# Shaping a helical minibinder against a rubrerythrin domain

The starting design is an 85-residue, two-helix minibinder against a rubrerythrin diiron-binding domain-containing protein from unclassified Acidobacteriota. Structures and binding effects here are a prediction model's estimates, not measurements.

Target: MGLSMDFSKLKPHDVLDLAIFAEEEAEEQYEHFATLVETGRNSELAEFFHKMAGREKRHRDQLGERRQALYPNARPNLANRAVWGIEAPYRAKAEPSMPLADAFTLALDSEKRAQEYYATALQQALESTVAELFESLRLAEVEHQRLLEAEQAKRLR

Starting design: HRRSDEEREALVRLKDSLEKQIGRKKRRLAKYRRIYRELKEEFEESGGDDEEEEEDLKDEAEYLEEMEEYLEYLIAMYEKALRQL

The binder's first helix lies along an acidic face, its Arg13, Arg24, Lys25, Arg28 and Lys31 pairing with target glutamates. Further along, binder Ile35 meets target Leu78, while the second helix rests Tyr63 against target Phe21. Each mutant is compared with the template, the best design so far, which changes only when beaten.

## 1. Q21Y + M77Q

The binder with Q21Y + M77Q is predicted to be weaker than the template. Binder Gln21 originally lies against target Glu31 and Thr35, and Met77 against target Pro96. The mutant cannot be placed reliably, so contacts offer no explanation.

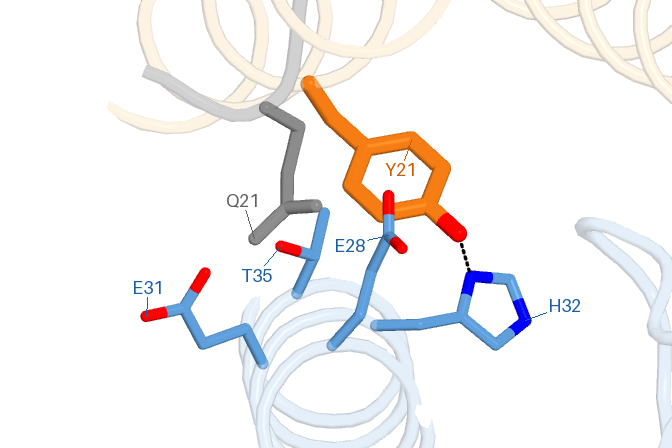
Q21Y near target Glu31 and Thr35, with the old side chain gray, the new one orange and target residues blue. Here and below, any dashes link polar atoms that lie close in one sampled model; the text follows the consensus of the predictions, so the two can differ.

## 2. L14G + R28L + I35V + D56E

With L14G + R28L + I35V + D56E, binding would probably be compromised. Glycine gives up most of binder Leu14's contact with target Glu38 and Thr39, and leucine cannot replace Arg28's salt bridge to target Glu25. Val35 still reaches target Leu78, while Glu56 finds no lasting partner. Lost packing and charge pairing could both contribute.

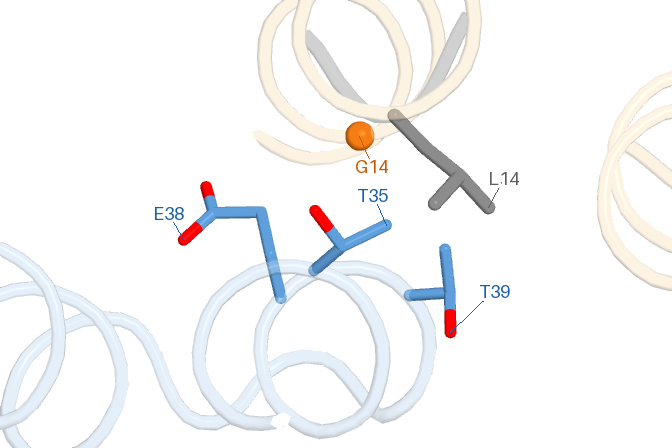
L14G beside target Glu38 and Thr39.

## 3. L18F + D56Y

If tested, L18F + D56Y is expected to come out level with the template. Binder Phe18 sits more fully against target Thr35, but Tyr56 only grazes target Lys9 and Asn77, and binder Tyr63 leaves target Phe21. Gains and losses may cancel.

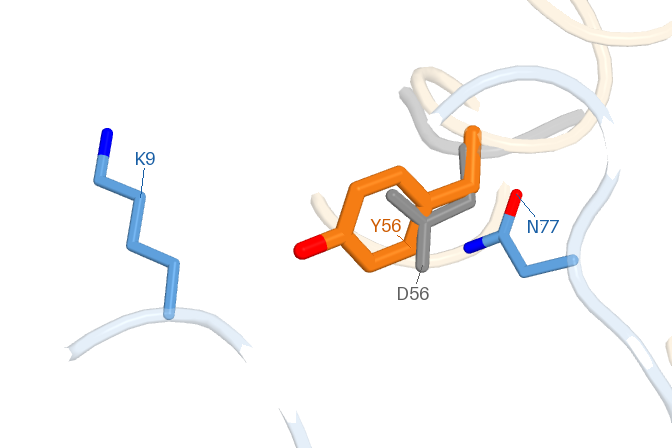
D56Y near target Lys9 and Asn77.

## 4. A10H + I35E

A10H + I35E gives a stronger predicted binder and becomes the template. Where binder Ala10 only brushed target Arg41, histidine lies against it and hydrogen-bonds to target Glu38. Binder Glu35 keeps isoleucine's contact with target Leu78 and adds a salt bridge to target Arg81. Binder Glu7 also pairs with Arg41. Acids plausibly suit these basic spots flanking the acidic face.

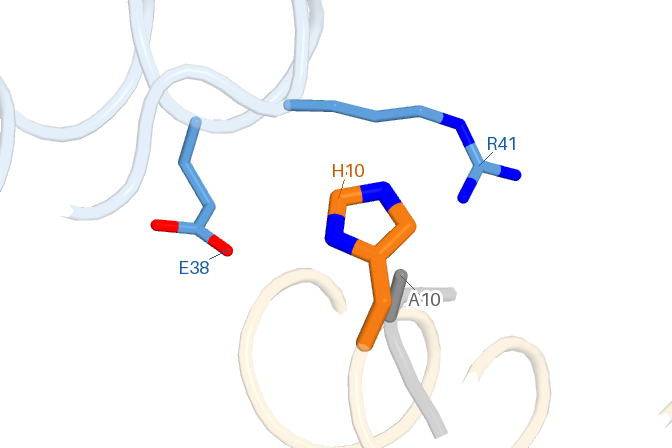
A10H beside target Glu38 and Arg41.

## 5. K20R + L39F + Y73F

K20R + L39F + Y73F would probably improve binding, and all three are carried forward. Binder Phe39 reaches target Leu78, which leucine did not, plausibly burying more nonpolar surface. Phe73 trades tyrosine's hydrogen bond to target Glu95 for contact with target Ala94, and Arg20 just reaches target His50.

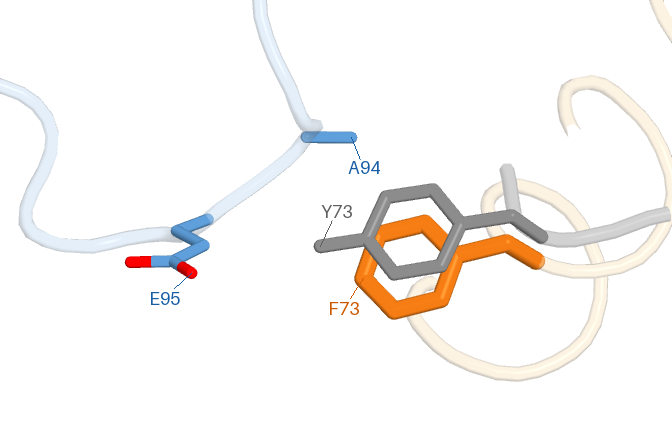
Y73F beside target Ala94 and Glu95.

## 6. K31N + F73V

K31N + F73V is predicted to fall behind the template. Neutral, shorter Asn31 loses the binder's salt bridge to target Glu24, and Val73 no longer reaches target Ala94. Removing the lysine's positive charge from near target Arg81 apparently does not compensate.

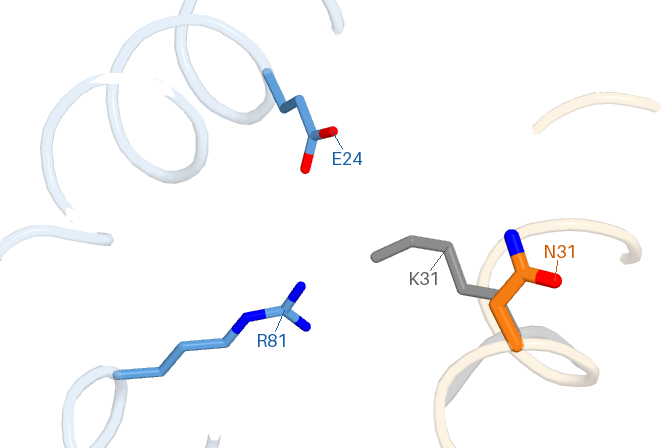
K31N near target Glu24 and Arg81.

## 7. H10Q + Q21Y

The H10Q + Q21Y binder is modelled as far weaker. Binder Gln10 stays against target Arg41 and adds hydrogen bonds. Tyr21 abandons glutamine's contacts with target Glu31 and Thr35 for Glu28 and His32, while binder Arg24 loses target Glu28 and Phe39 leaves target Leu78. Tyrosine at 21 has now featured in two setbacks, so its bulk may disturb the fit, though it is never tested alone.

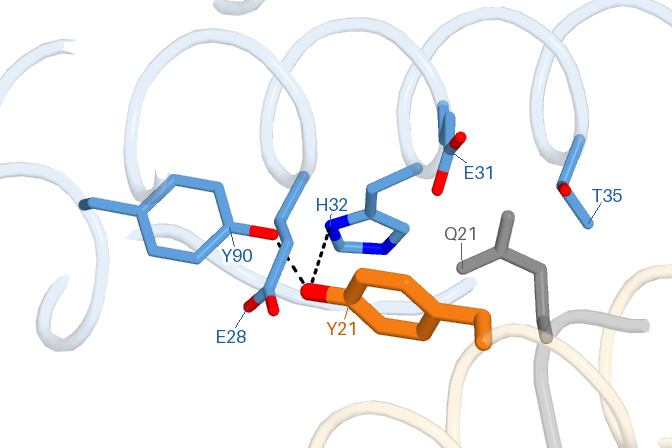
Q21Y among target Glu28, Glu31, His32 and Thr35.

## 8. H10S + K31E + D56A

H10S + K31E + D56A would probably compromise binding severely. The binder loses His10's contact with target Arg41, Lys31's bridge to target Glu24 and Asp56's contact with target Ala79. None of the replacements holds a partner, and Glu24 may repel the binder's new glutamate.

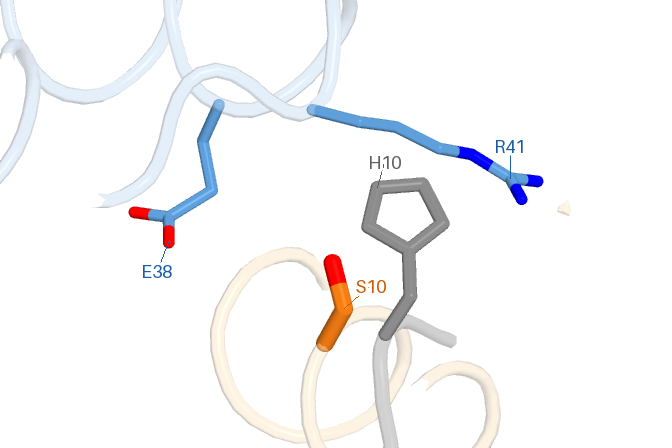
H10S near target Glu38 and Arg41.

## 9. Q21H + R28H + E42D + D56A

Q21H + R28H + E42D + D56A is expected to come out ahead, making it the template. The pose shifts. Binder His21 keeps glutamine's contact with target Glu31, adds His32 and hydrogen-bonds to Thr35. Binder His28 exchanges arginine's bridge to target Glu25 for hydrogen bonds to Glu27 and Glu28; compact, polar rings seem to suit this surface.

Binder Asp42 keeps the bridge to target Arg75, Ala56 nestles against target Leu78 and Ala79, and Arg20 now pairs with target Glu47. D56A also appeared in the previous mutant, so its effect is hard to separate from its companions'.

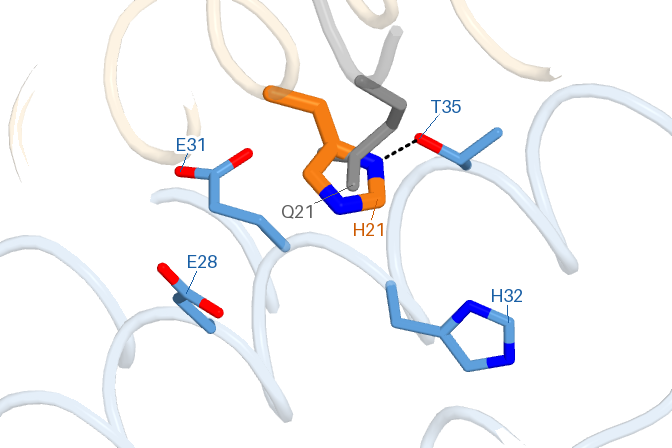
Q21H among target Glu31, His32 and Thr35.

## 10. R24S + Y63R

The binder with R24S + Y63R is predicted to be stronger and takes over as template. Binder Ser24 replaces arginine's salt bridges to target Glu27 and Glu31 with hydrogen bonds to Glu27 and Glu28. Binder Lys25 gains a backbone hydrogen bond with Glu28, suggesting that the smaller residue lets the helix settle closer. Binder Arg63 keeps tyrosine's contact with target Phe21 but brings like charge near target Arg81, so its contribution is unclear.

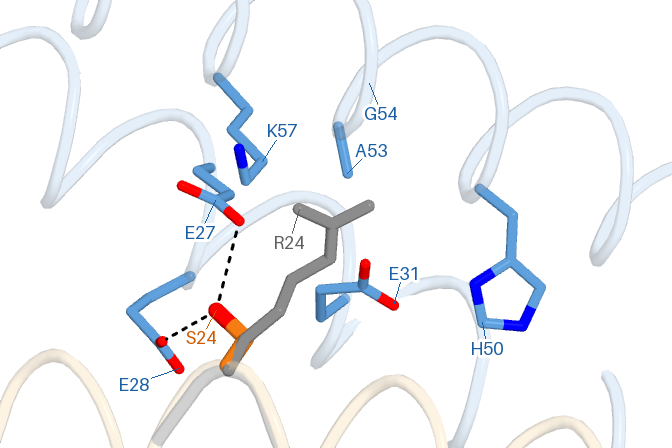
R24S near target Glu27, Glu28 and Glu31.

## 11. E7Y + R13N + E35H

With E7Y + R13N + E35H, predicted binding suffers greatly. Binder Tyr7 still touches target Arg41, Asn13 only skims target Glu38 and Ser43, and His35 lies against target Pro76 and Leu78. The salt bridges to Arg41, Glu38 and Arg81 all vanish, and their combined loss may be the cost.

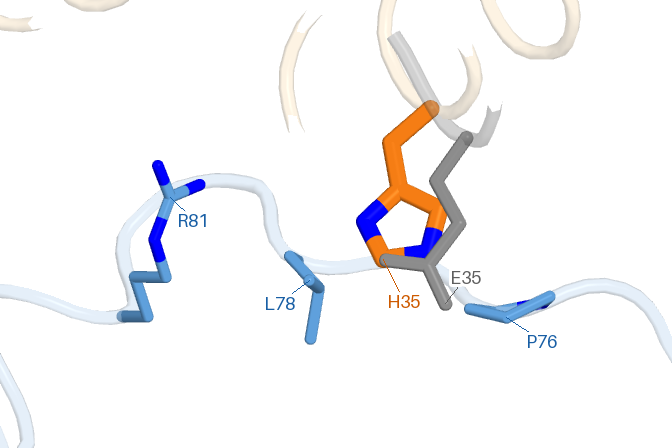
E35H near target Pro76, Leu78 and Arg81.

## 12. R13N + R27Y + A56G

R13N + R27Y + A56G is expected to finish level with the template. Binder Asn13 loses the bridge to target Glu38 but hydrogen-bonds to Ser43. Tyr27 trades target Glu27 and Lys57 for Arg60, and Gly56 loosens contact with target Leu78 and Ala79. R13N is tolerated here, so it probably does not explain the previous drop by itself.

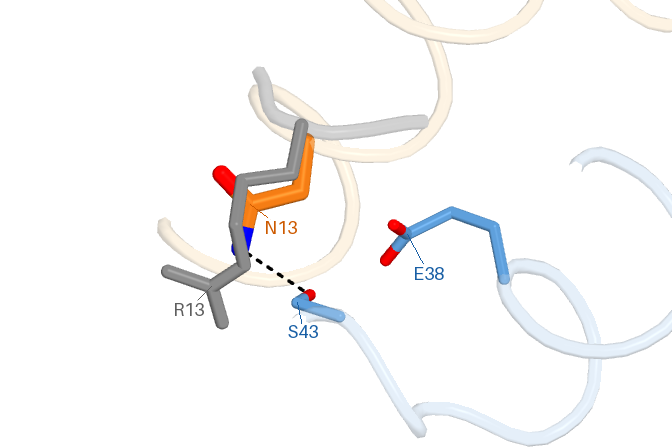
R13N near target Glu38 and Ser43.

## 13. S24Y + R63Q

S24Y + R63Q makes a weaker predicted binder. Binder Tyr24 lies against target Glu27, Glu31 and Lys57 but forfeits serine's hydrogen bonds, and Gln63 leaves target Phe21 for Arg91. Binder Arg20 and Arg27 also lose their salt bridges, consistent with a bulky residue at 24 displacing the helix.

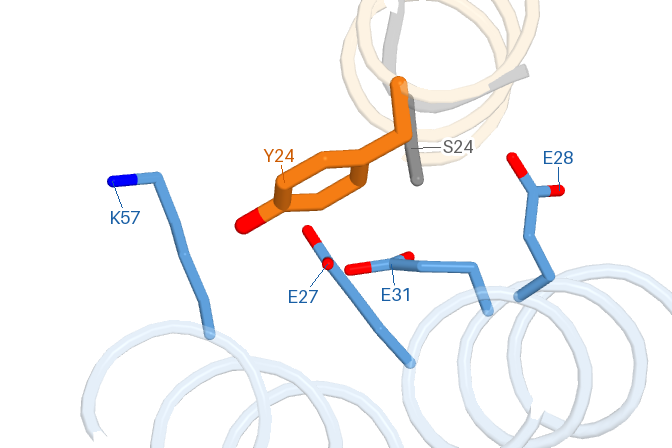
S24Y among target Glu27, Glu28, Glu31 and Lys57.

## 14. H10R + L14K

H10R + L14K would probably leave binding about unchanged. Binder Arg10 lies against target Arg41 as histidine did, despite the like charge, and Lys14 keeps target Glu38 but loses Thr39. Binder Arg13 and Glu35 lose their salt bridges, which suggests these are dispensable here.

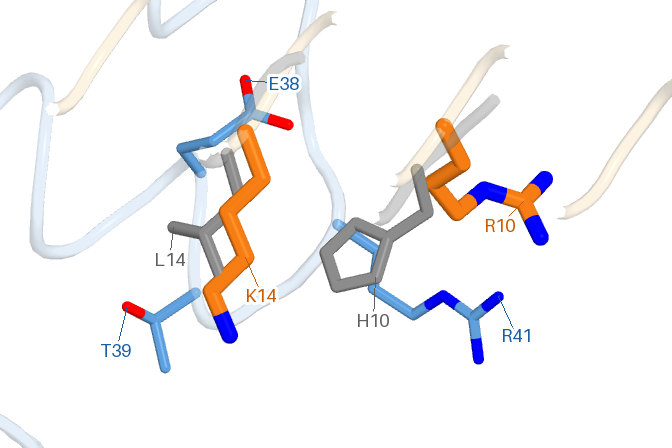
H10R + L14K beside target Glu38, Thr39 and Arg41.

## 15. Y70F + F73Y

If tested, Y70F + F73Y is predicted to match the template. Binder Phe70 swaps a hydrogen bond to target His32 for packing against it. Tyr73 reaches target Pro96, whereas Phe73 has no lasting contact in this template. These hydroxyls appear to matter little.

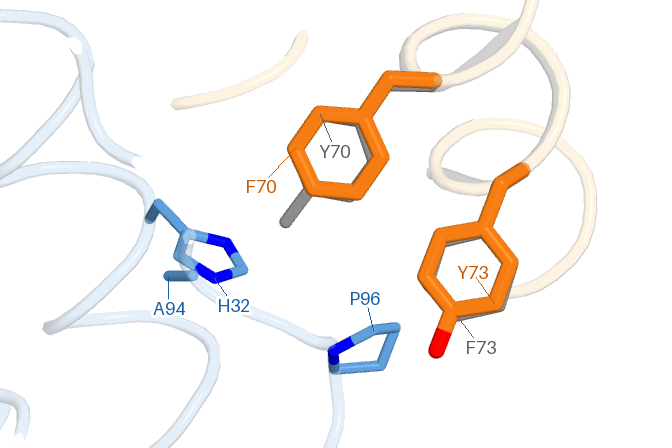
Y70F + F73Y near target His32, Ala94 and Pro96.

## 16. H10K + H21R

The H10K + H21R binder is computed to be far weaker. Binder Lys10 scarcely reaches target Arg41, and binder Glu7 loses its bridge there too. Arg21 stays against target Glu31 and His32 but drops the hydrogen bond to Thr35. Positive charge alone evidently does not ensure a fit, even on an acidic face.

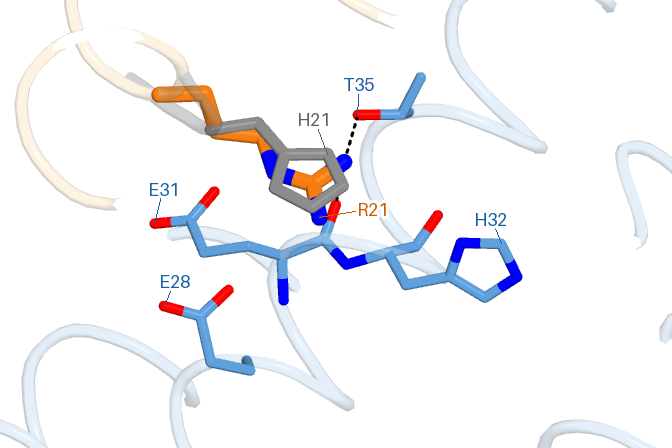
H21R among target Glu31, His32 and Thr35.

## 17. E35D + E62A + Y70T

E35D + E62A + Y70T would probably have little effect on binding. Shorter binder Asp35 keeps target Pro76 but loses the bridge to Arg81, and Thr70 gives up target His32. Position 62 has no lasting contact either way. Small gains, including a hydrogen bond from binder Ser17 to target Thr35, may compensate.

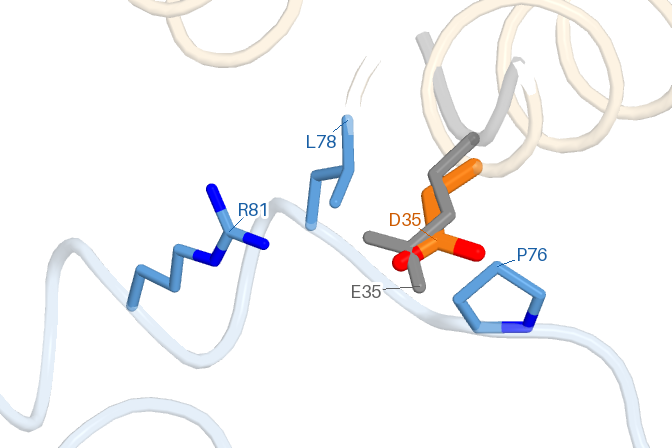
E35D near target Pro76, Leu78 and Arg81.

## What the target wants

The best design is mutant 10, which combines the substitutions of mutants 4, 5, 9 and 10. It is predicted to bind far better than the start, with a confidently modelled interface.

Final design: HRRSDEEREHLVRLKDSLERHIGSKKRHLAKYRREYREFKEDFEESGGDDEEEEEALKDEAERLEEMEEYLEFLIAMYEKALRQL

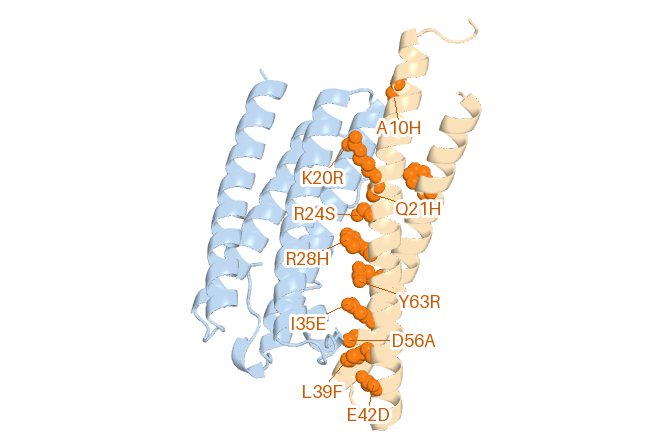
The final complex, with the target pale blue, the binder pale orange and side chains that differ from the start as orange spheres.

The predictions favor compact hydrogen-bonding side chains midway along the binder's first helix: His21, Ser24 and His28, facing target Glu27, Glu28, Glu31 and Thr35. Around them, binder Arg20, Lys25 and Lys31 supply positive charge to target glutamates, while acids at 7 and 42 meet target Arg41 and Arg75. Binder position 10 seems to need a side chain that lies against Arg41, as histidine or arginine does, though that contact alone is not enough. Binder Phe39 and Ala56 offer nonpolar surface to target Leu78, and Arg63 covers target Phe21.

The predictions disfavor mutants with tyrosine or arginine at binder position 21, tyrosine at 24, loss of Lys31, or several salt bridges stripped without replacement. Positions 13, 27, 62 and 70 look more forgiving. Because every mutant combines substitutions, these preferences remain inferences.